A lysine at the edge of a mostly nonpolar patch is the most distinctive residue of this site on bacterial deoxyuridine 5'-triphosphate nucleotidohydrolase (dUTPase), the enzyme that hydrolyses dUTP and so helps keep uracil out of DNA. Every structure and outcome here is a computed prediction; no assay has tested binding.

Target sequence: MTIVLQFRRVRPEQDADIPLPRYMTVGASGMDLAAAVTDPIVVKPGEIVLIPTGFAIAVPEGYEAQIRPRSGLASRHGIGLVNSPGTVDADYRGEIRIPIINLGKAPYTIQRGDRIAQMVIAPVCRPTTALVTSLDETDRDAGGFGHTGRGQDSEPPTGRMP

Starting binder, a 78-residue minibinder: GDPNAMDDEEKEIMAKAVRNLFEFTLAEAKAAGLTDEQILAMFERNLISGLKQYAGDNKRIWRFALDKGRQLARAYLQ

A model of the two together, with the target as the first chain:
């Protein structure tokens, strides 16, 4: 089965030099997204900036696009993404913009063409819903910042994975 | 020292980052018409996502950042 991801350049004359995203290795699960900034953007420690990619996409029905961090950026420079993994719904046609946060100690400069995120295309399940009177018991409790006003757990979630 | 310890500069940067993340989340969520409870849930998800990307298994960074996030959430609800 062939899945086609259509890309549209939001600014075709300005961004013709930004390459179409592609898988960089045979085993890659995602495509790299490049920064379509006109001029370099400095992201100071603790700051968030939205970086344009120059592309809108049409995600096929039954799929979603997930925006994930590029592996080396976080470990070497402290650069992360807000709302990772981000989801681009199948009906979104606006420009994909990457919310970059600098969690490092030094300013980080994003230059035009820098690969700043990766995009993964994944199938989605659209189940039928059913209302029930009870659910199977589980060991997981329900905690959070605003759930009951009594969520005081400062530890990472129990669902943490290697 | 302790390779996992936070110095004063790292604490200041992290506190700033958590505040900026809260403000970013609030702006996006209010534009979407979300309730306060939904806003705080979104903030928590964004904070945990950032910590997974940055902090790895560093419990001191997790504790510090989550404590700052809790403080912001409580101040917002007052």
């Amino acid at each position: 089965m062939t899945i086609v991801l259509q890309f549209r350049r939001v600014r075709p004359e300005q961004d013709a030099d930004i390459p179409l995203p592609r898988y960089m290795t045979v085993g890659a699960s995602g495509m790299d997204l490049a920064a379509a900034v006109t001029d370099p953007i400095v992201v100071k420690p603790g700051e968030i900036v939205l970086i344009p990619t120059g592309f809108a996409i049409a995600v096929p029905e039954g799929y979603e696009a997930q925006i994930r961090p590029r592996s080396g950026l976080a470990s070497r420079h402290g650069i992360g993404l807000v709302n990772s993994p981000g989801t681009v719904d199948a009906d979104y046609r606006g420009e994909i913009r990457i919310p970059i946060i600098n969690l490092g100690k030094a300013p980080y400069t994003i230059q035009r063409g820098d690969r700043i995120a990766q995009m993964v295309i994944a199938p989605v399940c659209r189940p039928t819903t059913a209302l029930v009177t009870s659910l199977d018991e589980t060991d997981r409790d329900a905690g959070g910042f605003g759930h009951t006003g009594r969520g005081q757990d400062s530890e990472p979630p129990t669902g943490r994975m290697p | 020292g302790d390779p996992n310890a936070m110095d004063d500069e790292e604490k200041e940067i992290m506190a700033k980052a958590v505040r900026n993340l809260f403000e970013f989340t609030l702006a996006e969520a209010k534009a979407a018409g979300l309730t306060d409870e939904q806003i705080l849930a979104m903030f928590e998800r964004n904070l945990i996502s950032g910590l997974k990307q940055y902090a790895g298994d560093n419990k001191r960074i997790w504790r510090f950042a989550l404590d700052k996030g809790r403080q912001l959430a409580r101040a917002y609800l007052q």

The lysine is Lys105 of the target. In the starting model, the binder's Asp7 forms a salt bridge with it, and Glu10 and Ile13 pack against it. Further along helix 1, the binder's Asn20 hydrogen-bonds to the backbone of target Gly46, while Leu21 and Phe24 cover target Ile48, Leu50, Val82 and Pro99. Helix 2 lies along target residues Gly80 to Ser84 and reaches Leu103 through Tyr54. Helix 3 touches only the target's C-terminal tail. Each variant below is compared with the working design, the best one so far; at the outset, that is the starting binder.

## Variant 1: E10Q + N20V

Summary for E10Q + N20V: a predicted setback, so the working design is unchanged. Both positions are on helix 1. Glu10 packs on target Lys105, and Asn20 hydrogen-bonds through its side chain to the backbone of target Gly46. The model settles on no reliable placement for the variant, so its new contacts cannot be read. Valine cannot make the side-chain hydrogen bond, which may contribute, but the pair does not show which mutation matters.

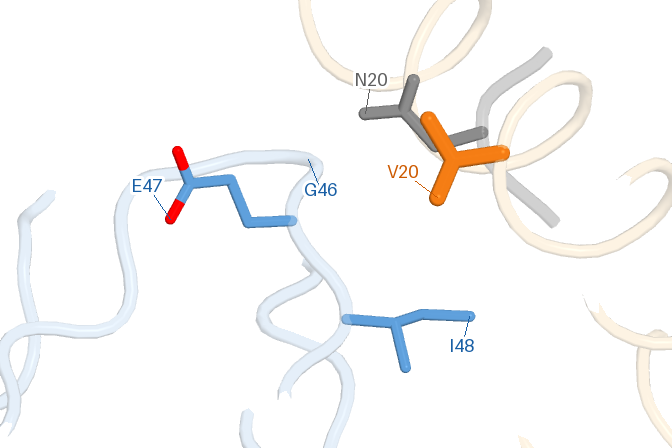
N20V in close-up, with the old side chain in gray, the new one in orange and target residues Gly46, Glu47 and Ile48 in blue. In every panel, a dashed line is a polar contact in that particular model; the text counts only contacts that most of the models share.

## Variant 2: S49N

As a result of S49N, predicted affinity toward the target is neither gained nor lost, and the working design stays. On helix 2, Ser49 hydrogen-bonds to the backbone of target Ser84. Asn49 packs against Ser84 instead, and the binder's Glu10 gains a salt bridge with target Lys105. The longer polar side chain probably stays compatible with this polar spot.

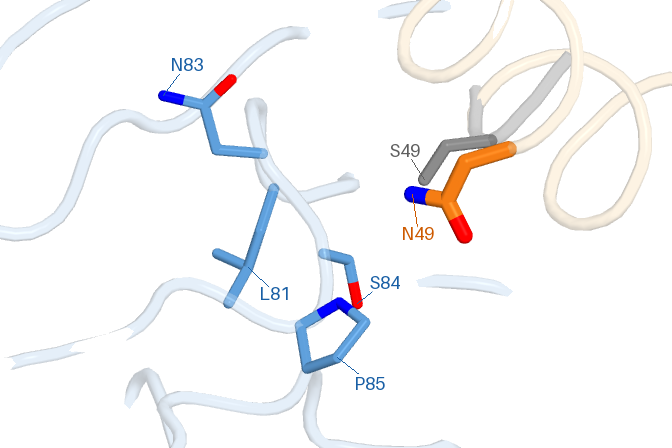
S49N beside target residues Leu81, Asn83, Ser84 and Pro85.

## Variant 3: E37H

Quick pass on E37H: the mutation seems binding-neutral in the prediction, and it is not carried forward. Residue 37 is on helix 2 and has no steady contact with the target as either glutamate or histidine. The modelled pose shifts, but the contacts do not say why. With no partner on the target, the change of charge probably has little to act on.

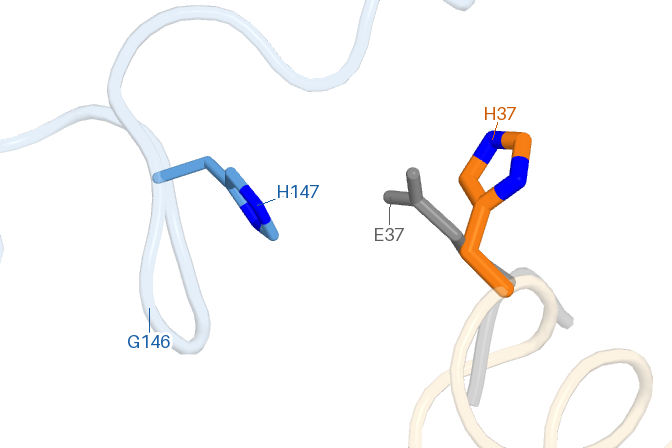
E37H, with target residues Gly146 and His147 drawn.

## Variant 4: N20I

N20I may render the binder much less potent at binding the target than the working design, by prediction, and the working design stays. This mutation tests position 20 alone. Asn20's hydrogen bond to the backbone of target Gly46 is replaced by a purely nonpolar side chain, and the model finds no dependable pose. A likely reason is that isoleucine cannot replace that hydrogen bond.

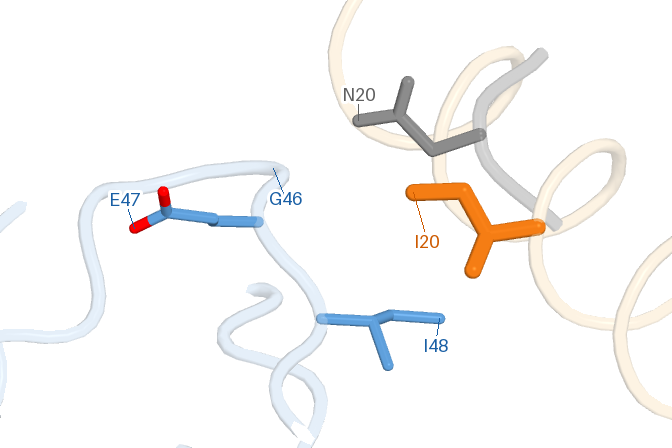
N20I beside target residues Gly46, Glu47 and Ile48.

## Variant 5: D67A

Summary for D67A: a neutral change, as predicted, that leaves the working design as it was. Asp67 is on helix 3 and makes only marginal contact with target Ser154; Ala67 makes no steady contact. So little is lost at the interface that a flat result is unsurprising.

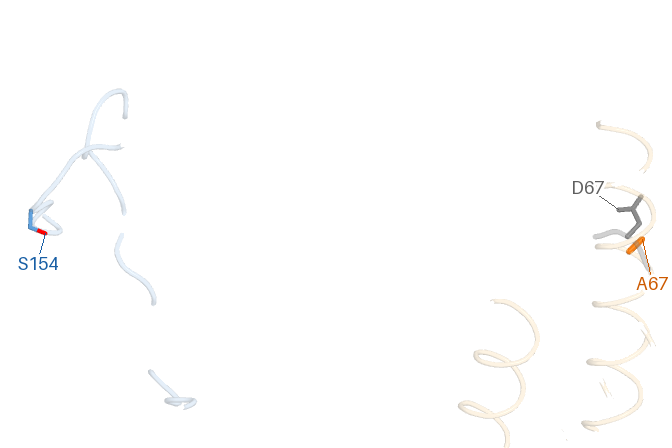
D67A near target residue Ser154.

## Variant 6: N20Y + E44F

As a result of N20Y + E44F, much predicted affinity toward the target is lost, and neither mutation is kept. Asn20 again gives up its hydrogen bond to the backbone of Gly46, this time for a large aromatic side chain. Glu44, on helix 2, has no steady target contact to lose. No trustworthy pose emerges. Tyrosine's bulk may be hard to fit beside Gly46, but a contribution from E44F cannot be excluded.

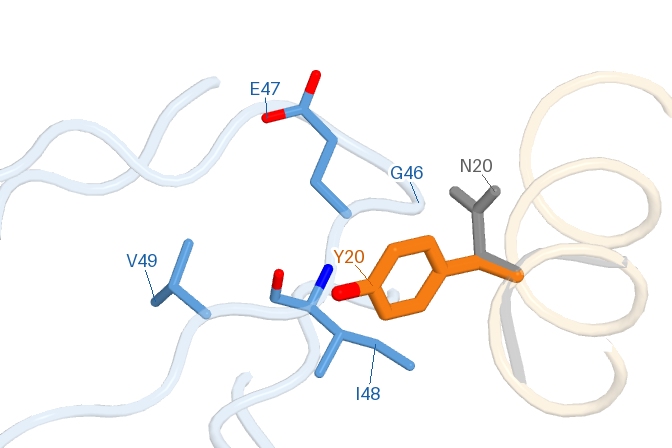
N20Y laid onto the earlier design's pose, with target residues Gly46, Glu47, Ile48 and Val49.

## Variant 7: Y54H

Quick pass on Y54H: the mutation seems to help binding in the prediction, and His54 enters the working design. On helix 2, Tyr54 packs on target Leu103. His54 keeps that packing and adds a side-chain hydrogen bond to the Leu103 backbone. The pose also shifts, and the binder's Asn46 now packs on target Ser84. The added polar contact, made without giving up an aromatic ring, may account for the gain.

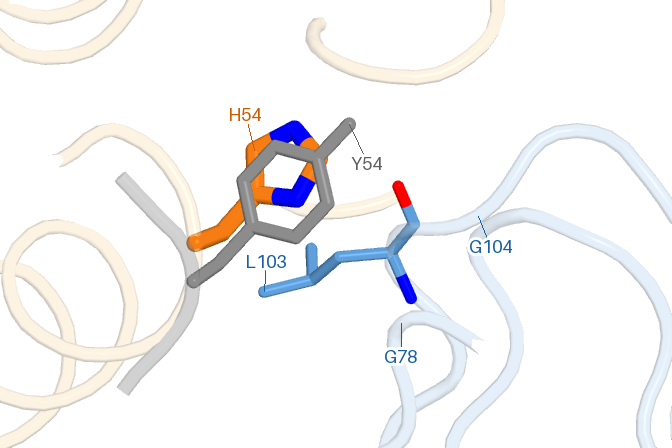
Y54H beside target residues Gly78, Leu103 and Gly104.

## Variant 8: A17Q + E28N

A17Q + E28N may render the binder much less potent at binding the target than the working design, by prediction, so His54 remains the only change carried forward. Ala17, on helix 1, packs on target Gly46; Glu28, further along the same helix, has no steady target contact. The variant has no reliable pose. Glutamine may be too large where a small alanine meets Gly46, although the two mutations are not separated.

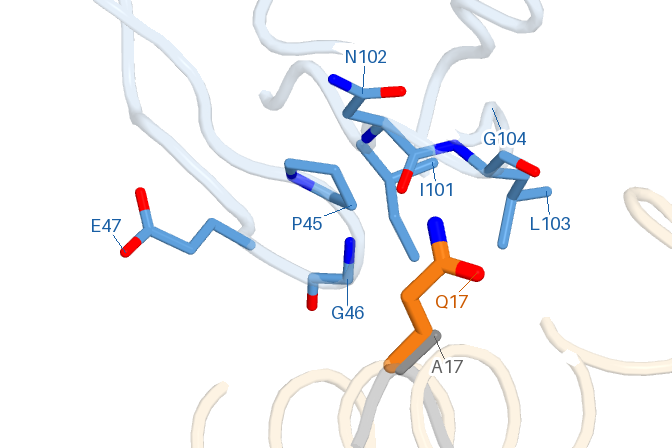
A17Q laid onto the earlier design's pose, with target residues Pro45, Gly46, Glu47, Ile101, Asn102, Leu103 and Gly104.

## Variant 9: M42S + N46S

Summary for M42S + N46S: a predicted setback, and the working design stays. On helix 2, Met42 packs on target Ser84, while Asn46 packs on Val82 and Ser84 and hydrogen-bonds to the Ser84 backbone. Both new serines hydrogen-bond to the backbone of target Asn83 instead, and Ser46 packs on Val82 and Asn83. The pose shifts, and the salt bridge between the binder's Asp7 and target Lys105 disappears. Smaller side chains probably cover less of the surface here, but the mutations cannot be judged separately.

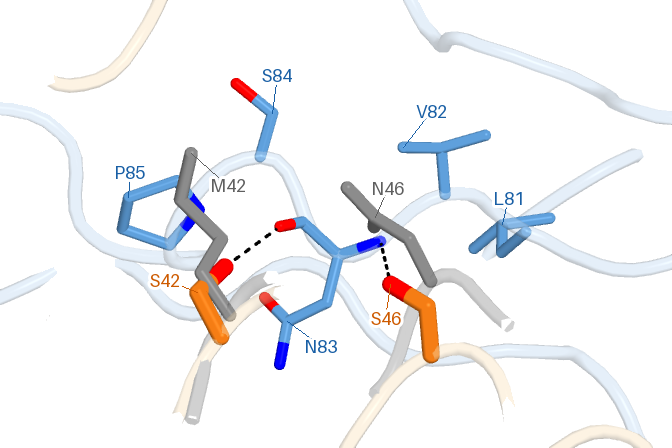
M42S and N46S, with the old binder laid onto the new pose, beside target residues Leu81, Val82, Asn83, Ser84 and Pro85.

## Variant 10: N20Q

As a result of N20Q, much predicted affinity toward the target is lost, and Asn20 stays. Glutamine keeps the same polar group on a longer side chain, yet the hydrogen bond to the Gly46 backbone is gone; Gln20 packs on target Glu47 and Ile48 instead. Contacts from the binder's Met42 and Asn46 to target Ser84 are lost too. The extra length probably spoils the fit, so polarity alone does not seem to be enough.

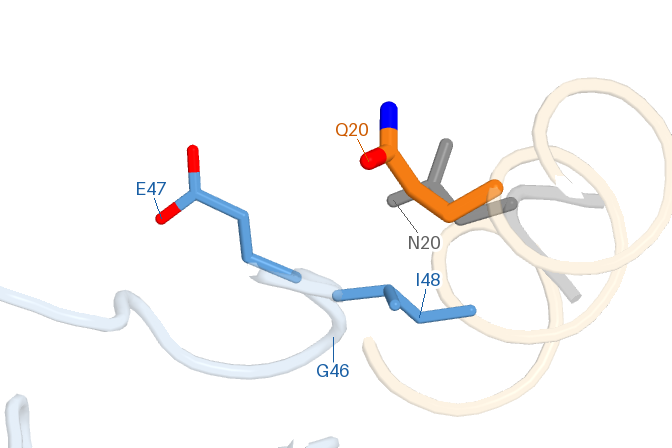
N20Q beside target residues Gly46, Glu47 and Ile48.

## Variant 11: D57N

Quick pass on D57N: the mutation seems binding-neutral in the prediction, and the working design is unchanged. Residue 57 is in the loop after helix 2 and has no steady target contact before or after. The binder's Gln53 gains packing on target Gly80, with no visible benefit. Removing a charge that has no partner probably costs little.

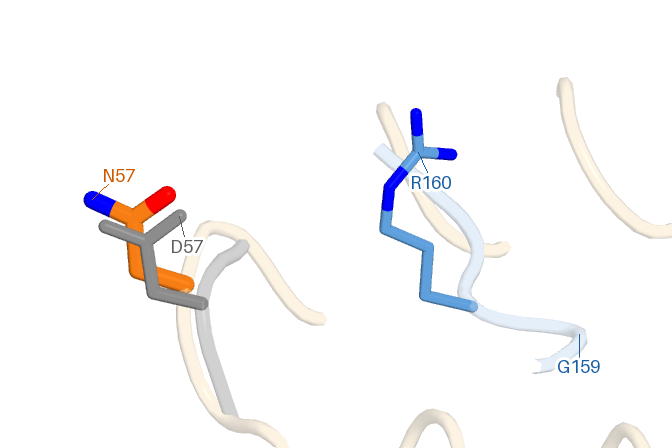
D57N, with target residues Gly159 and Arg160 drawn.

## Variant 12: F24L

F24L may render the binder much less potent at binding the target than the working design, by prediction, and Phe24 is retained. On helix 1, Phe24 packs on target Ile48, Leu50, Val82 and Pro99; Leu24 keeps only Leu50. Contacts from the binder's Asn46 and Ser49 to the target also fall away. Leucine is nonpolar too, so the loss probably reflects the missing size and aromatic ring.

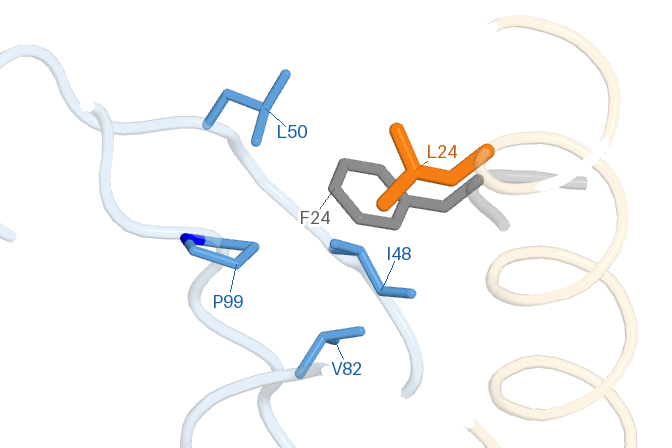
F24L beside target residues Ile48, Leu50, Val82 and Pro99.

## Variant 13: E10Q + H54F

Summary for E10Q + H54F: a predicted improvement, and both mutations enter the working design. Gln10 still packs on target Lys105 but gives up the salt bridge Glu10 made. Phe54 loses histidine's hydrogen bond to the Leu103 backbone, keeps packing on Leu103 and adds Gly78. A nonpolar ring may suit this surface well, but the gain belongs to the pair.

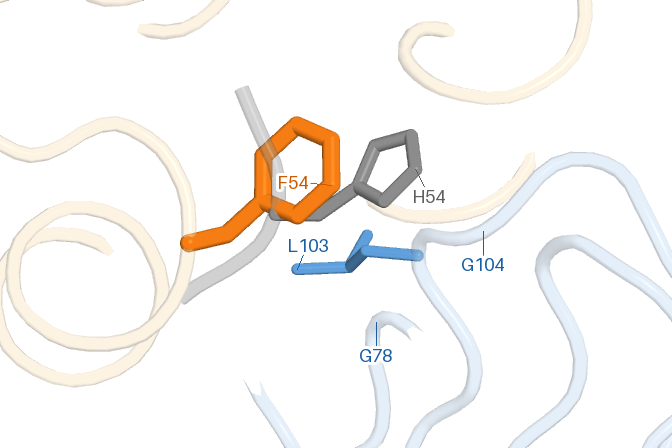
H54F beside target residues Gly78, Leu103 and Gly104.

## Variant 14: G50V

As a result of G50V, much predicted affinity toward the target is gained, and Val50 joins Gln10 and Phe54 in the working design. Gly50, on helix 2, has no side chain to offer and no steady target contact. Val50 packs on target Val82 and Ile101. This new nonpolar contact with nonpolar neighbours is the likely reason.

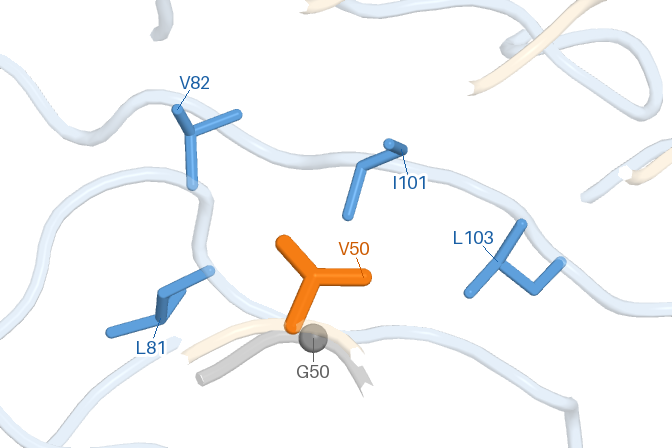
G50V beside target residues Leu81, Val82, Ile101 and Leu103.

## Variant 15: L21M

Quick pass on L21M: the mutation seems binding-neutral in the prediction, and Leu21 stays. On helix 1, Leu21 packs on target Ile48 and Val82. Met21 keeps Ile48 and exchanges Val82 for Ile101. One nonpolar side chain replaces another of similar size, which probably explains the even result.

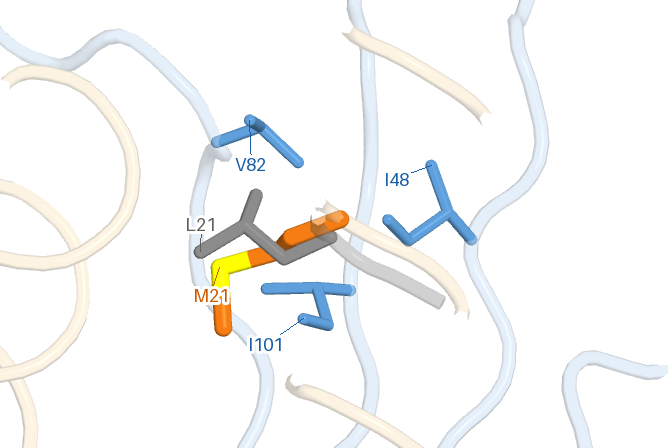
L21M beside target residues Ile48, Val82 and Ile101.

## Variant 16: D8E

D8E may render the binder, relative to the working design, equally potent at binding the target, by prediction, and it is not carried forward. Residue 8, on helix 1, has no steady target contact in either form. The negative charge is also unchanged, so there is little reason to expect a difference.

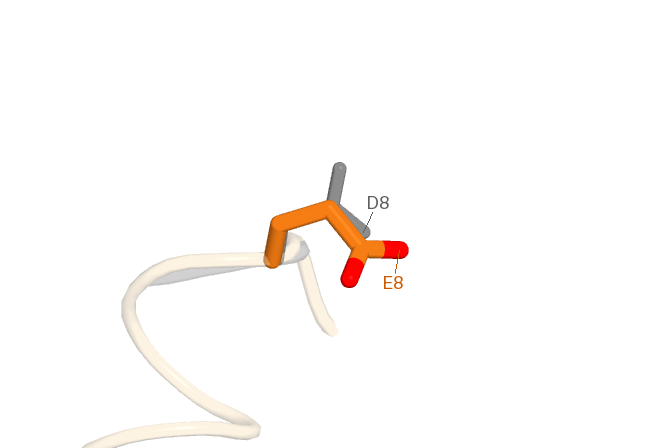
D8E, with no target residue close enough to be drawn.

## Variant 17: F24S + Q53L

Summary for F24S + Q53L: a large predicted setback, and the working design stays. Phe24's broad nonpolar packing shrinks to a marginal contact between Ser24 and target Ile48. On helix 2, Gln53 packs on target Pro69 and hydrogen-bonds to the Leu81 backbone; Leu53 keeps Pro69 and adds Ala74 but loses the hydrogen bond. The small, polar serine is a poor match for this nonpolar patch, though Q53L may also contribute.

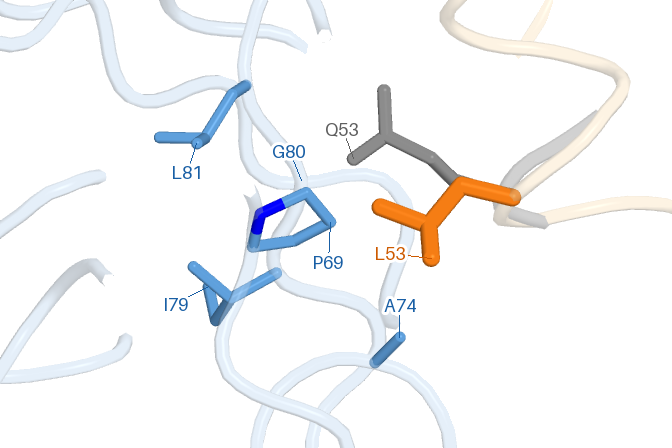
Q53L beside target residues Pro69, Ala74, Ile79, Gly80 and Leu81.

## Variant 18: M14F

As a result of M14F, predicted affinity toward the target is neither gained nor lost, and Met14 is kept. On helix 1, both Met14 and Phe14 pack on target Leu103, while the binder's Gln10 loses its packing on Lys105. Both side chains are large and nonpolar, which probably lets either serve here.

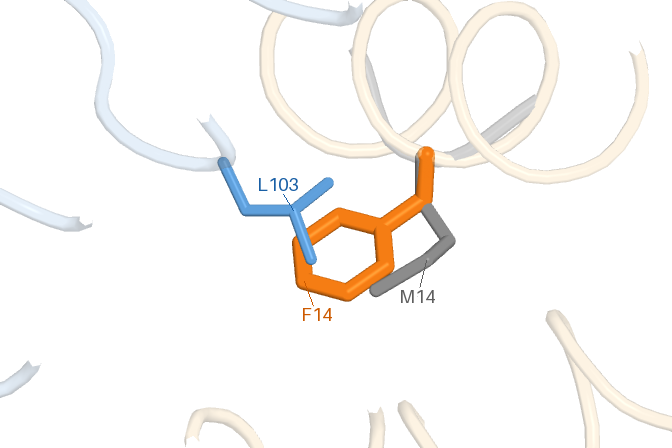
M14F beside target residue Leu103.

## The final design

The best design overall is the one reached with G50V. It differs from the starting binder by E10Q, G50V and Y54F, and is predicted to bind far better than the start.

Final binder: GDPNAMDDEQKEIMAKAVRNLFEFTLAEAKAAGLTDEQILAMFERNLISVLKQFAGDNKRIWRFALDKGRQLARAYLQ

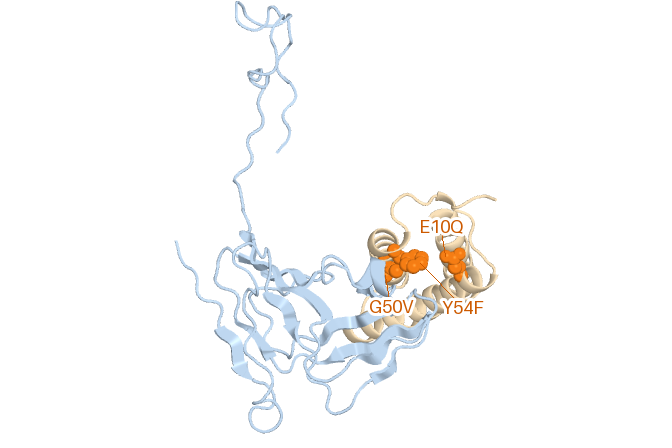
The whole final complex, with the target in pale blue, the binder in pale orange and the side chains that differ from the start as orange spheres.

## What this target wants from a binder

The predictions favor a nonpolar core on helix 1. Position 24 calls for phenylalanine against target Ile48, Leu50, Val82 and Pro99: leucine alone is much worse, and serine fares badly in a paired variant. Position 21 accepts leucine or methionine, and position 14 accepts methionine or phenylalanine.

Position 20 calls for asparagine, whose side chain reaches the backbone of target Gly46. Isoleucine and glutamine each fail alone, and valine and tyrosine fail in pairs. Next to the same glycine, alanine at position 17 looks safer than a larger side chain, though that evidence also comes from a pair.

On helix 2, position 50 rewards valine over glycine, facing target Val82 and Ile101. Position 54 suits an aromatic ring over target Leu103: histidine improves on tyrosine, and phenylalanine does better still, though it arrives together with E10Q. Met42, Asn46 and Gln53 are best left alone, since changes there accompany losses that cannot be assigned to one mutation. Position 49 tolerates serine or asparagine.

Near target Lys105, Asp7 supplies a salt bridge, and glutamine at position 10 is compatible with the best design. Positions 8, 37, 57 and 67 have little or no target contact, and the mutations tried there change little. The main things to avoid are losing the Asn20 hydrogen bond and shrinking Phe24.